Client: What is the starting design, and how does it sit?

Consultant: It is an antibody Fv against the [ribosomal protein bS18]-alanine N-acetyltransferase of Secundilactobacillus.

Target: MTTYKAQVLSNAALPPLAAACAVVAKRAYPVGAAWHLTGFQQDMAAAHRLYAVVRVEGQLLAYVGAIRVLDQVDITGVAVDPNYQRIGLAKKLMAALFAKLTAGTDVFLEVRAANWPARNLYCQVGFKPIGVRKDYYEHPDEDAVLMKLSI

Starting design: VH: DVQLVESGGGLVQPGGSRKLSCAASGFTFSYFNMHWVRQAPEMGLEWVAYINDDGSNKYYGDTVKGRFTISRDNPKNTLFLQMTSLRSEDTAMYYCARQIEGPGAKPIVFDYWGQGTSVTVSS VL: NIMLTQSPSSLAVSAGERVTMSCKSTQSLRLEGRVLNRLAWYQQKPGQSPKLLIYWGLLRESGVPDRFTGSGSGTDFTLTINSVQPEDLAVYYCHQDYGGLTFGGGTKLEIK

Predicted structure:
Amino acid sequence: MTTYKAQVLSNAALPPLAAACAVVAKRAYPVGAAWHLTGFQQDMAAAHRLYAVVRVEGQLLAYVGAIRVLDQVDITGVAVDPNYQRIGLAKKLMAALFAKLTAGTDVFLEVRAANWPARNLYCQVGFKPIGVRKDYYEHPDEDAVLMKLSI
Amino acid sequence: DVQLVESGGGLVQPGGSRKLSCAASGFTFSYFNMHWVRQAPEMGLEWVAYINDDGSNKYYGDTVKGRFTISRDNPKNTLFLQMTSLRSEDTAMYYCARQIEGPGAKPIVFDYWGQGTSVTVSS
Amino acid sequence: NIMLTQSPSSLAVSAGERVTMSCKSTQSLRLEGRVLNRLAWYQQKPGQSPKLLIYWGLLRESGVPDRFTGSGSGTDFTLTINSVQPEDLAVYYCHQDYGGLTFGGGTKLEIK
């Protein structure tokens, strides 16, 4: 029985993850939708970043990236390796991330309006829709649903 | 070693046309949304045009809409601005600017700018 | 259009001093009650192109010294330089990406 454990990382622990996160994102997202290596490098070199990751035998399987300022958190990306989807890794990552946050923290994300699998997952985690931003995404053009959860 | 190098500026008469180029190097050009931003001494900085990574979406500032066309040649790592019906108020330094590759609520901010190319519209 | 007004238009200080400069927006740049606002700060040194310092009101771009701090929310924003260095001589511009893309008129910082 494989036990999957999420680890939350920040600051100097982040830059070494950039290449592995880029690989998982490329596998998990539609063509053209994922950050590339340079996007992770820029994000992980900046302040206020938190990542939750699941690794097994040194291989990164999933991540959640976030920006945390005061009592608010913005989720920047969520990716799970396709071979490891539907076994609860995204929920484990969110739980690990939330455990680092103080009560009263608001967590925000954006998701494509037509991405019902992701929207359903976020609702199960406790997110609620709070608005729509028209034509926010490209490839194809699509609205974003804005979602919020309070710790 | 990200570099953006603009060219094609110069003196042009009112009503004339000019095409600016921006040569990109040190990064994968096709991954990035690109912009033109101009700077005039008395008007400051003004956003001019946007083109997304594959060129499928383009947007223009109100002052140039209908007169300027942004385009890109990804195999050649080159961004272009075709200007027509030029006016004296188009006189400015023109910068090529790279939009940061950002998180979900993507900031539209420019992490690298070229050195600029000067366009002077004068009789 | 969302207009940005910067003040003062210019100022001069000695190296080591703390400097603040203001950017005011005609509309709130805050999305859905978030702490992060759609405002950026750029530095333009003499003869150079602008350089990104801060985005979303608070977040320092990679490689920007921590003496540069963004603050404020809604319509009122401040750039602070805690201990001004000679190389900070520049014009500083604010910029919003909430609705359209507009820049402030700039604040010129001189070092005595």

All structures and binding changes here are computational predictions, not observations. Numbering is sequential along each chain; H: and L: mark the antibody's heavy and light chains, and unprefixed residues are the target's. CDR-H3 reaches Trp35, His36 and Tyr136, CDR-H2 meets the Glu138 loop, and CDR-L1 lies against strands carrying Gln72, Asp74, Glu110 and Arg133.

Client: Round one is H:Y50L + H:G102S + L:R38W. H:Tyr50 hydrogen-bonds to Glu138, H:Gly102's backbone to Trp35, and L:Arg38 sits near the like-charged Arg133. Is the effect positive, negative or null?

Consultant: Strongly negative, by prediction. Both hydrogen bonds disappear and L:Trp38 only grazes Arg133, so the losses probably outweigh any relief from repulsion.

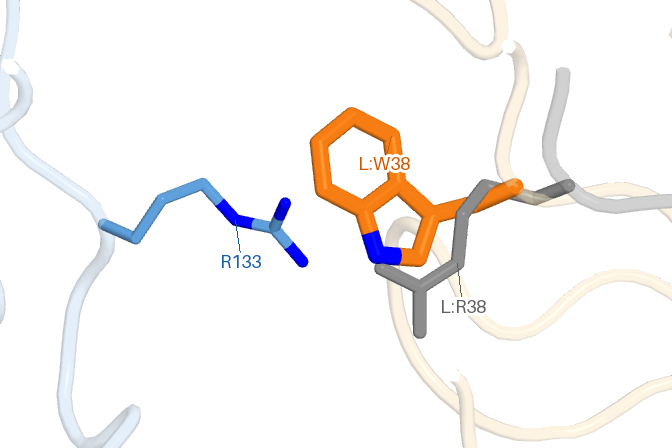
L:R38W beside Arg133, with the old side chain gray, the new orange and the target blue. Here and below, any dashes link polar atoms that lie close in one sampled model; the text goes by what most predictions agree on, which may be fewer bonds.

Client: H:Y31D + L:L31D + L:V35R? H:Tyr31 rests on His36, L:Leu31 on Arg133, and L:Val35 on Val69 and Gln72. Does binding improve or worsen?

Consultant: It is predicted to worsen greatly. No reliable pose emerges, so contacts cannot explain why.

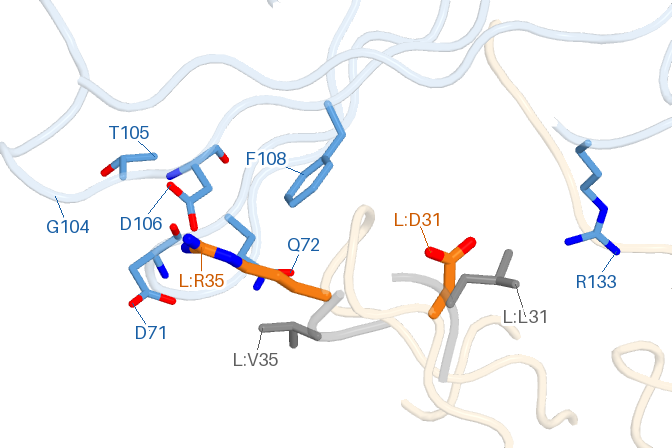
L:V35R and L:L31D, overlaid on the earlier pose, near Gln72, Phe108 and Arg133.

Client: What's the verdict on H:A105P + L:V35L + L:R38Y? Besides revisiting L:Val35 and L:Arg38, it changes H:Ala105, whose backbone bonds to Glu110 and Tyr136.

Consultant: Unfavorable: much weaker predicted binding, with no dependable pose. Proline lacks a backbone NH, which might matter, but no substitution is isolated.

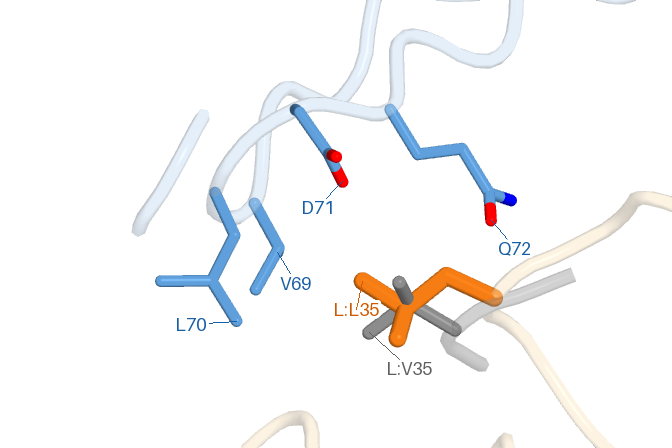
L:V35L with Val69, Leu70 and Gln72.

Client: Next is H:D53S + L:R34K + L:V35I. H:Asp53 bonds to His139, L:Arg34 salt-bridges Asp74 and Glu110, and L:Val35 holds Gln72. Which way does affinity go?

Consultant: The predicted effect is strongly negative. In a different pose, H:Ser53 loses contact, L:Lys34 bridges only Glu110, and L:Ile35 moves to Tyr136 and Glu138. Lysine may span two acids less readily than arginine's broad guanidinium.

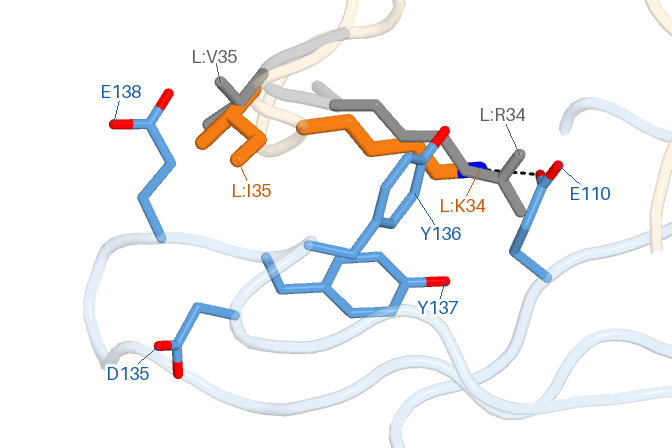
L:R34K and L:V35I near Glu110, Tyr136 and Glu138, with the old binder overlaid on the new pose.

Client: Does L:V35Y + L:D97S help or hurt? L:Val35 lies against Val69 and Gln72, while L:Asp97 only skims Arg133.

Consultant: It worsens computed binding. The pose changes, putting L:Tyr35 against Asp135, Tyr136 and Glu138, with L:Ser97 brushing Val69. Valine's site may not accommodate anything larger.

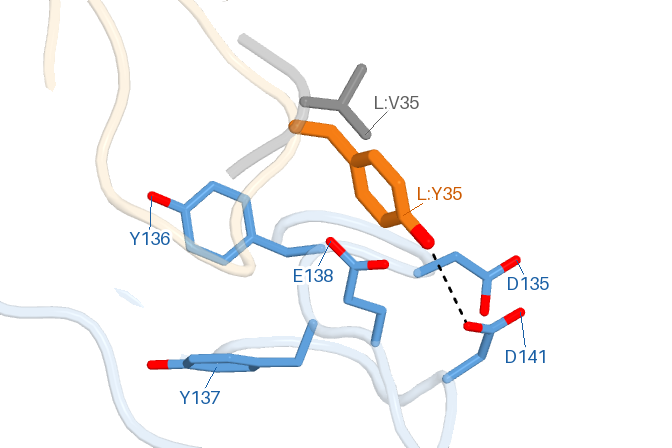
L:V35Y near Asp135, Tyr136 and Glu138, with the old binder overlaid on the new pose.

Client: And the verdict on H:Y50F + H:D53S, where the original residues hydrogen-bond to Glu138 and His139?

Consultant: Unfavorable: far weaker expected binding and no trustworthy pose. Phenylalanine lacks tyrosine's hydroxyl and serine lacks aspartate's carboxylate, so CDR-H2 plausibly loses its hold on that loop.

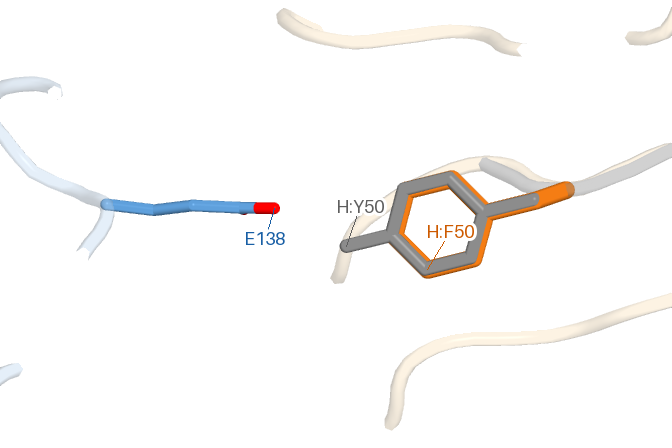
H:Y50F, overlaid on the earlier pose, beside Glu138.

Client: In H:I100P + H:A105I, H:Ile100 hardly reaches Gln42, and H:Ala105 binds through its backbone. Positive, negative or null?

Consultant: Essentially null in the prediction, so the starting design remains the current lead. H:Pro100 makes no lasting contact. H:Ile105 keeps both backbone bonds and leans on Glu110, suggesting room for a bigger side chain.

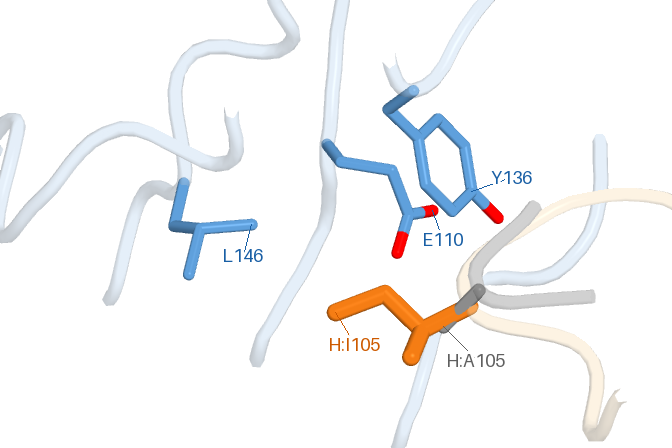
H:A105I with Glu110, Tyr136 and Leu146.

Client: Does H:A105Q + L:G99D improve or worsen things? H:Ala105 bonds to Glu110 and Tyr136; L:Gly99 has no regular target contact.

Consultant: It improves predicted binding and becomes the current lead. H:Gln105 packs against both residues, keeping the backbone bond to Tyr136, while L:Asp99 stays off the target. A long polar side chain may suit this acidic spot better than isoleucine, though the two substitutions are not separated.

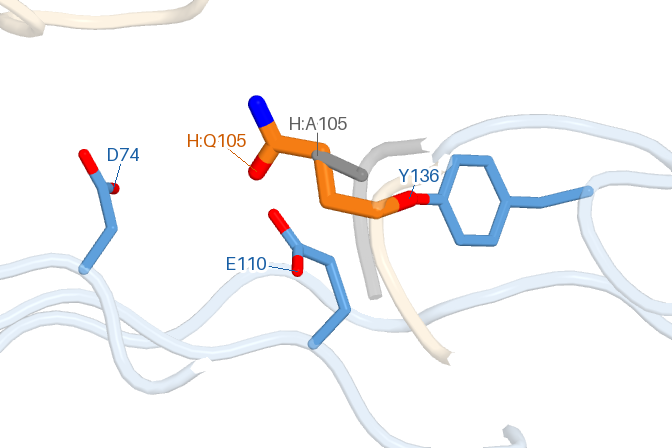
H:A105Q with Asp74, Glu110 and Tyr136.

Client: What's the verdict on H:G104H + L:R38K? H:Gly104's backbone bonds to Tyr136, and L:Arg38 still faces Arg133.

Consultant: Indifferent: no real predicted change, so neither is kept. H:His104 trades that bond for packing against Thr76, and L:Lys38 makes no stable contact. Gains and losses may cancel.

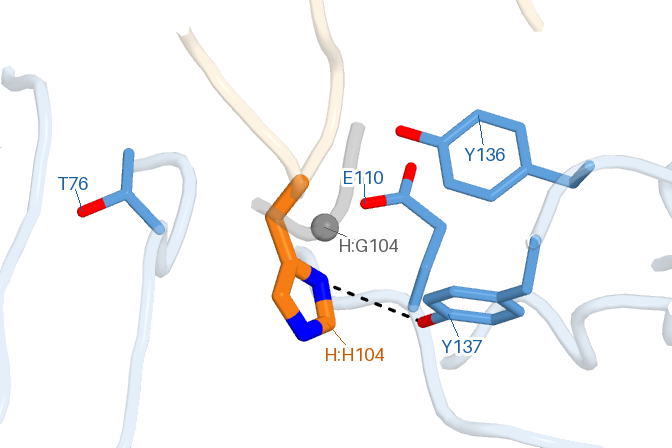
H:G104H with Thr76, Glu110 and Tyr136.

Client: What effect has H:Y31L + H:Y50F, replacing the tyrosines that touch His36 and Glu138?

Consultant: A strongly negative one, as modelled, without a credible pose. Every variant lacking H:Tyr50 fares badly, which points to its hydroxyl, although it never changes alone.

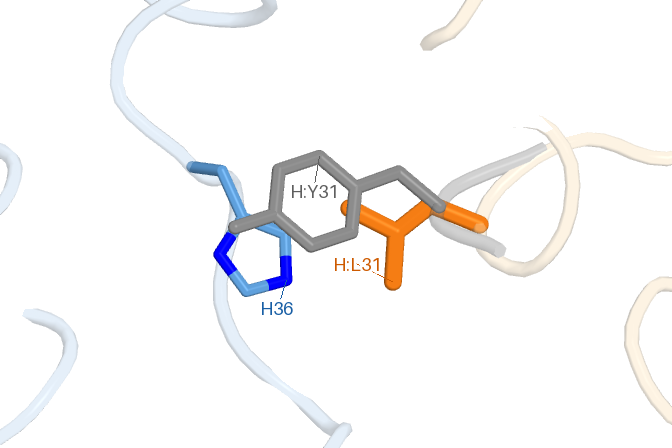
H:Y31L beside His36.

Client: Is H:Y31N + H:E101L + L:G33S better or worse? H:Tyr31 touches His36, H:Glu101 bonds to His36, Thr38 and Gly39, and L:Gly33's backbone bonds to Gln72.

Consultant: Far worse in computed binding. The antibody sits differently: H:Asn31 and H:Leu101 lose the target, and L:Ser33 pairs backbones with Glu138. Leucine cannot accept glutamate's hydrogen bonds, which probably contributes.

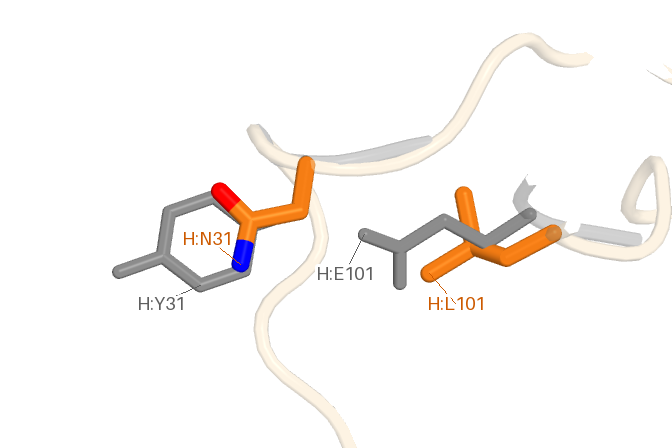
H:E101L and H:Y31N, with the old binder overlaid on the new pose and no target residue close enough to draw.

Client: Your verdict on H:Y59R + H:E101Y + L:D97H? Alongside H:Glu101's network, H:Tyr59 just brushes Asp141 and L:Asp97 brushes Arg133.

Consultant: Unfavorable: much weaker predicted binding. H:Tyr101 packs in glutamate's place but retains only the bond to His36's backbone, and the other two lose contact. The pose shifts, and H:Asn57 releases Glu138 and Asp141. Bulk seems a poor replacement for that network.

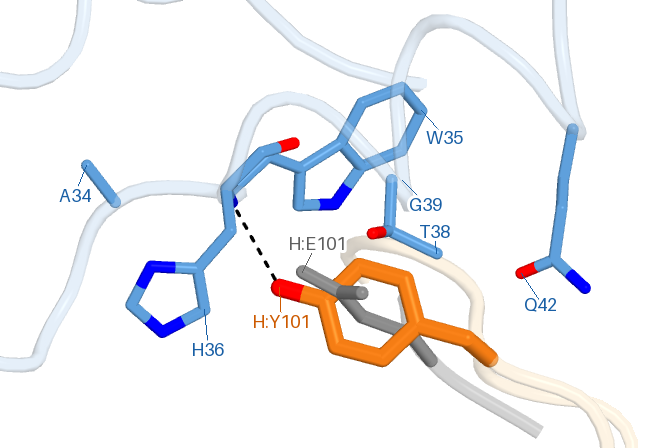
H:E101Y with Trp35, His36, Thr38 and Gly39.

Client: Now H:Y31D + L:L31D + L:R38Y. H:Tyr31 contacts His36, while L:Leu31 and L:Arg38 flank Arg133. Positive, negative or null?

Consultant: Positive, by prediction, making this the current lead. H:Asp31 hydrogen-bonds to His36. L:Asp31 salt-bridges Arg133, despite nearby Glu110, and L:Tyr38 both packs against and bonds to Arg133. Complementing that positive charge probably helps, though credit is shared and CDR-H3 sheds some contacts. All three appeared in losing rounds, on the earlier lead and alongside L:Val35 substitutions, which casts suspicion on those.

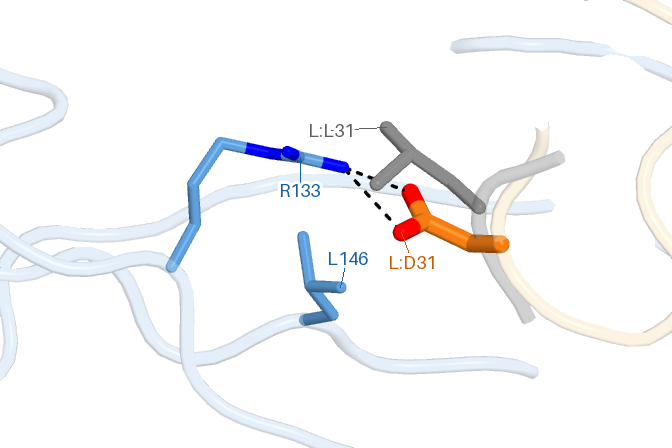
L:L31D with Arg133 and Leu146.

Client: Does L:D31T + L:R34G + L:Y38D improve or worsen binding? L:Asp31 and L:Tyr38 hold Arg133; L:Arg34 bridges Asp74 and Glu110 and lies on Phe108.

Consultant: It is expected to worsen it sharply. L:Thr31 scarcely reaches Arg133, L:Gly34 grazes Gln72, and L:Asp38 has no persistent partner. Losing all these salt bridges is the likely cost.

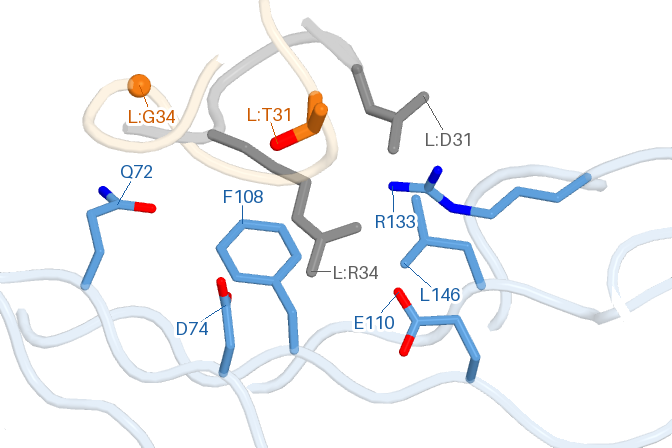
L:R34G and L:D31T with Asp74, Phe108, Glu110 and Arg133.

Client: What's the verdict on H:E101Q + L:V35R? H:Glu101 bonds to His36 and Gly39, and L:Val35 now nestles against Leu70 and Gln72.

Consultant: Unfavorable: far weaker predicted binding, with no convincing pose. Either the lost charge or the enlarged side chain could be responsible.

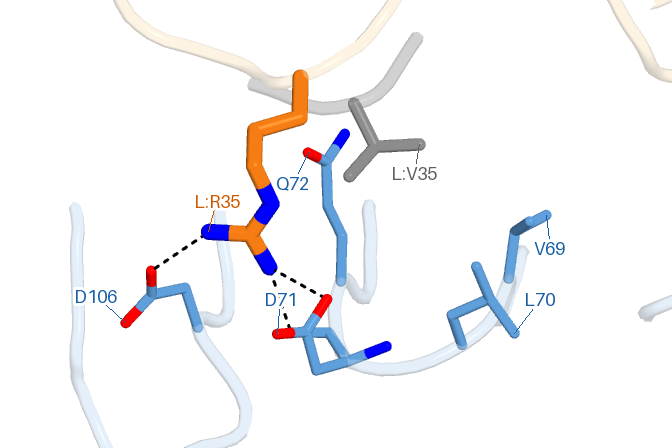
L:V35R with Val69, Leu70 and Gln72.

Client: Which design is best overall?

Consultant: The one carrying H:Y31D + H:A105Q + L:L31D + L:R38Y + L:G99D. Its predicted binding is far better than the start's, and its interface is confidently modelled.

Final design: VH: DVQLVESGGGLVQPGGSRKLSCAASGFTFSDFNMHWVRQAPEMGLEWVAYINDDGSNKYYGDTVKGRFTISRDNPKNTLFLQMTSLRSEDTAMYYCARQIEGPGQKPIVFDYWGQGTSVTVSS VL: NIMLTQSPSSLAVSAGERVTMSCKSTQSLRDEGRVLNYLAWYQQKPGQSPKLLIYWGLLRESGVPDRFTGSGSGTDFTLTINSVQPEDLAVYYCHQDYDGLTFGGGTKLEIK

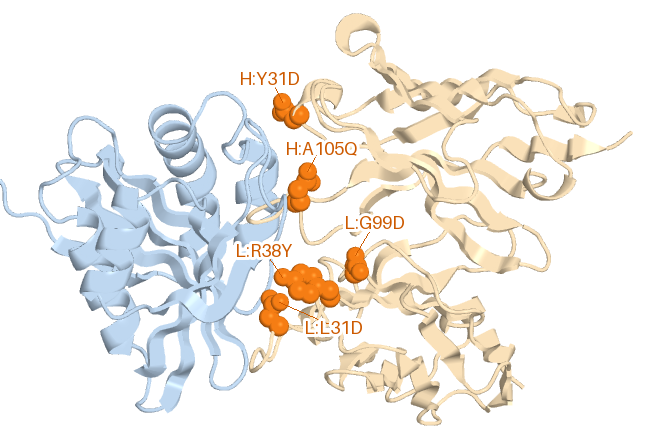
The final complex, with the target pale blue, the binder pale orange and side chains differing from the start as orange spheres.

Client: So what does this target want from a binder?

Consultant: The predictions favor matching its charged and polar groups. Arg133 suits the acidic L:Asp31 and the hydrogen-bonding ring of L:Tyr38, while Asp74 and Glu110 suit L:Arg34. The His36 region favors carboxylates, from H:Glu101 and H:Asp31. The Glu138 loop takes hydrogen bonds from H:Tyr50, H:Asn52, H:Asp53 and H:Asn57, with the long, polar H:Gln105 touching both Tyr136 and Glu138. Beside Gln72, compact L:Val35 is preferred.

They argue against enlarging L:Val35, dropping H:Tyr50's hydroxyl, neutralizing H:Glu101, or replacing L:Arg34 or H:Asp53. Since substitutions always come in groups, each of these preferences is an inference.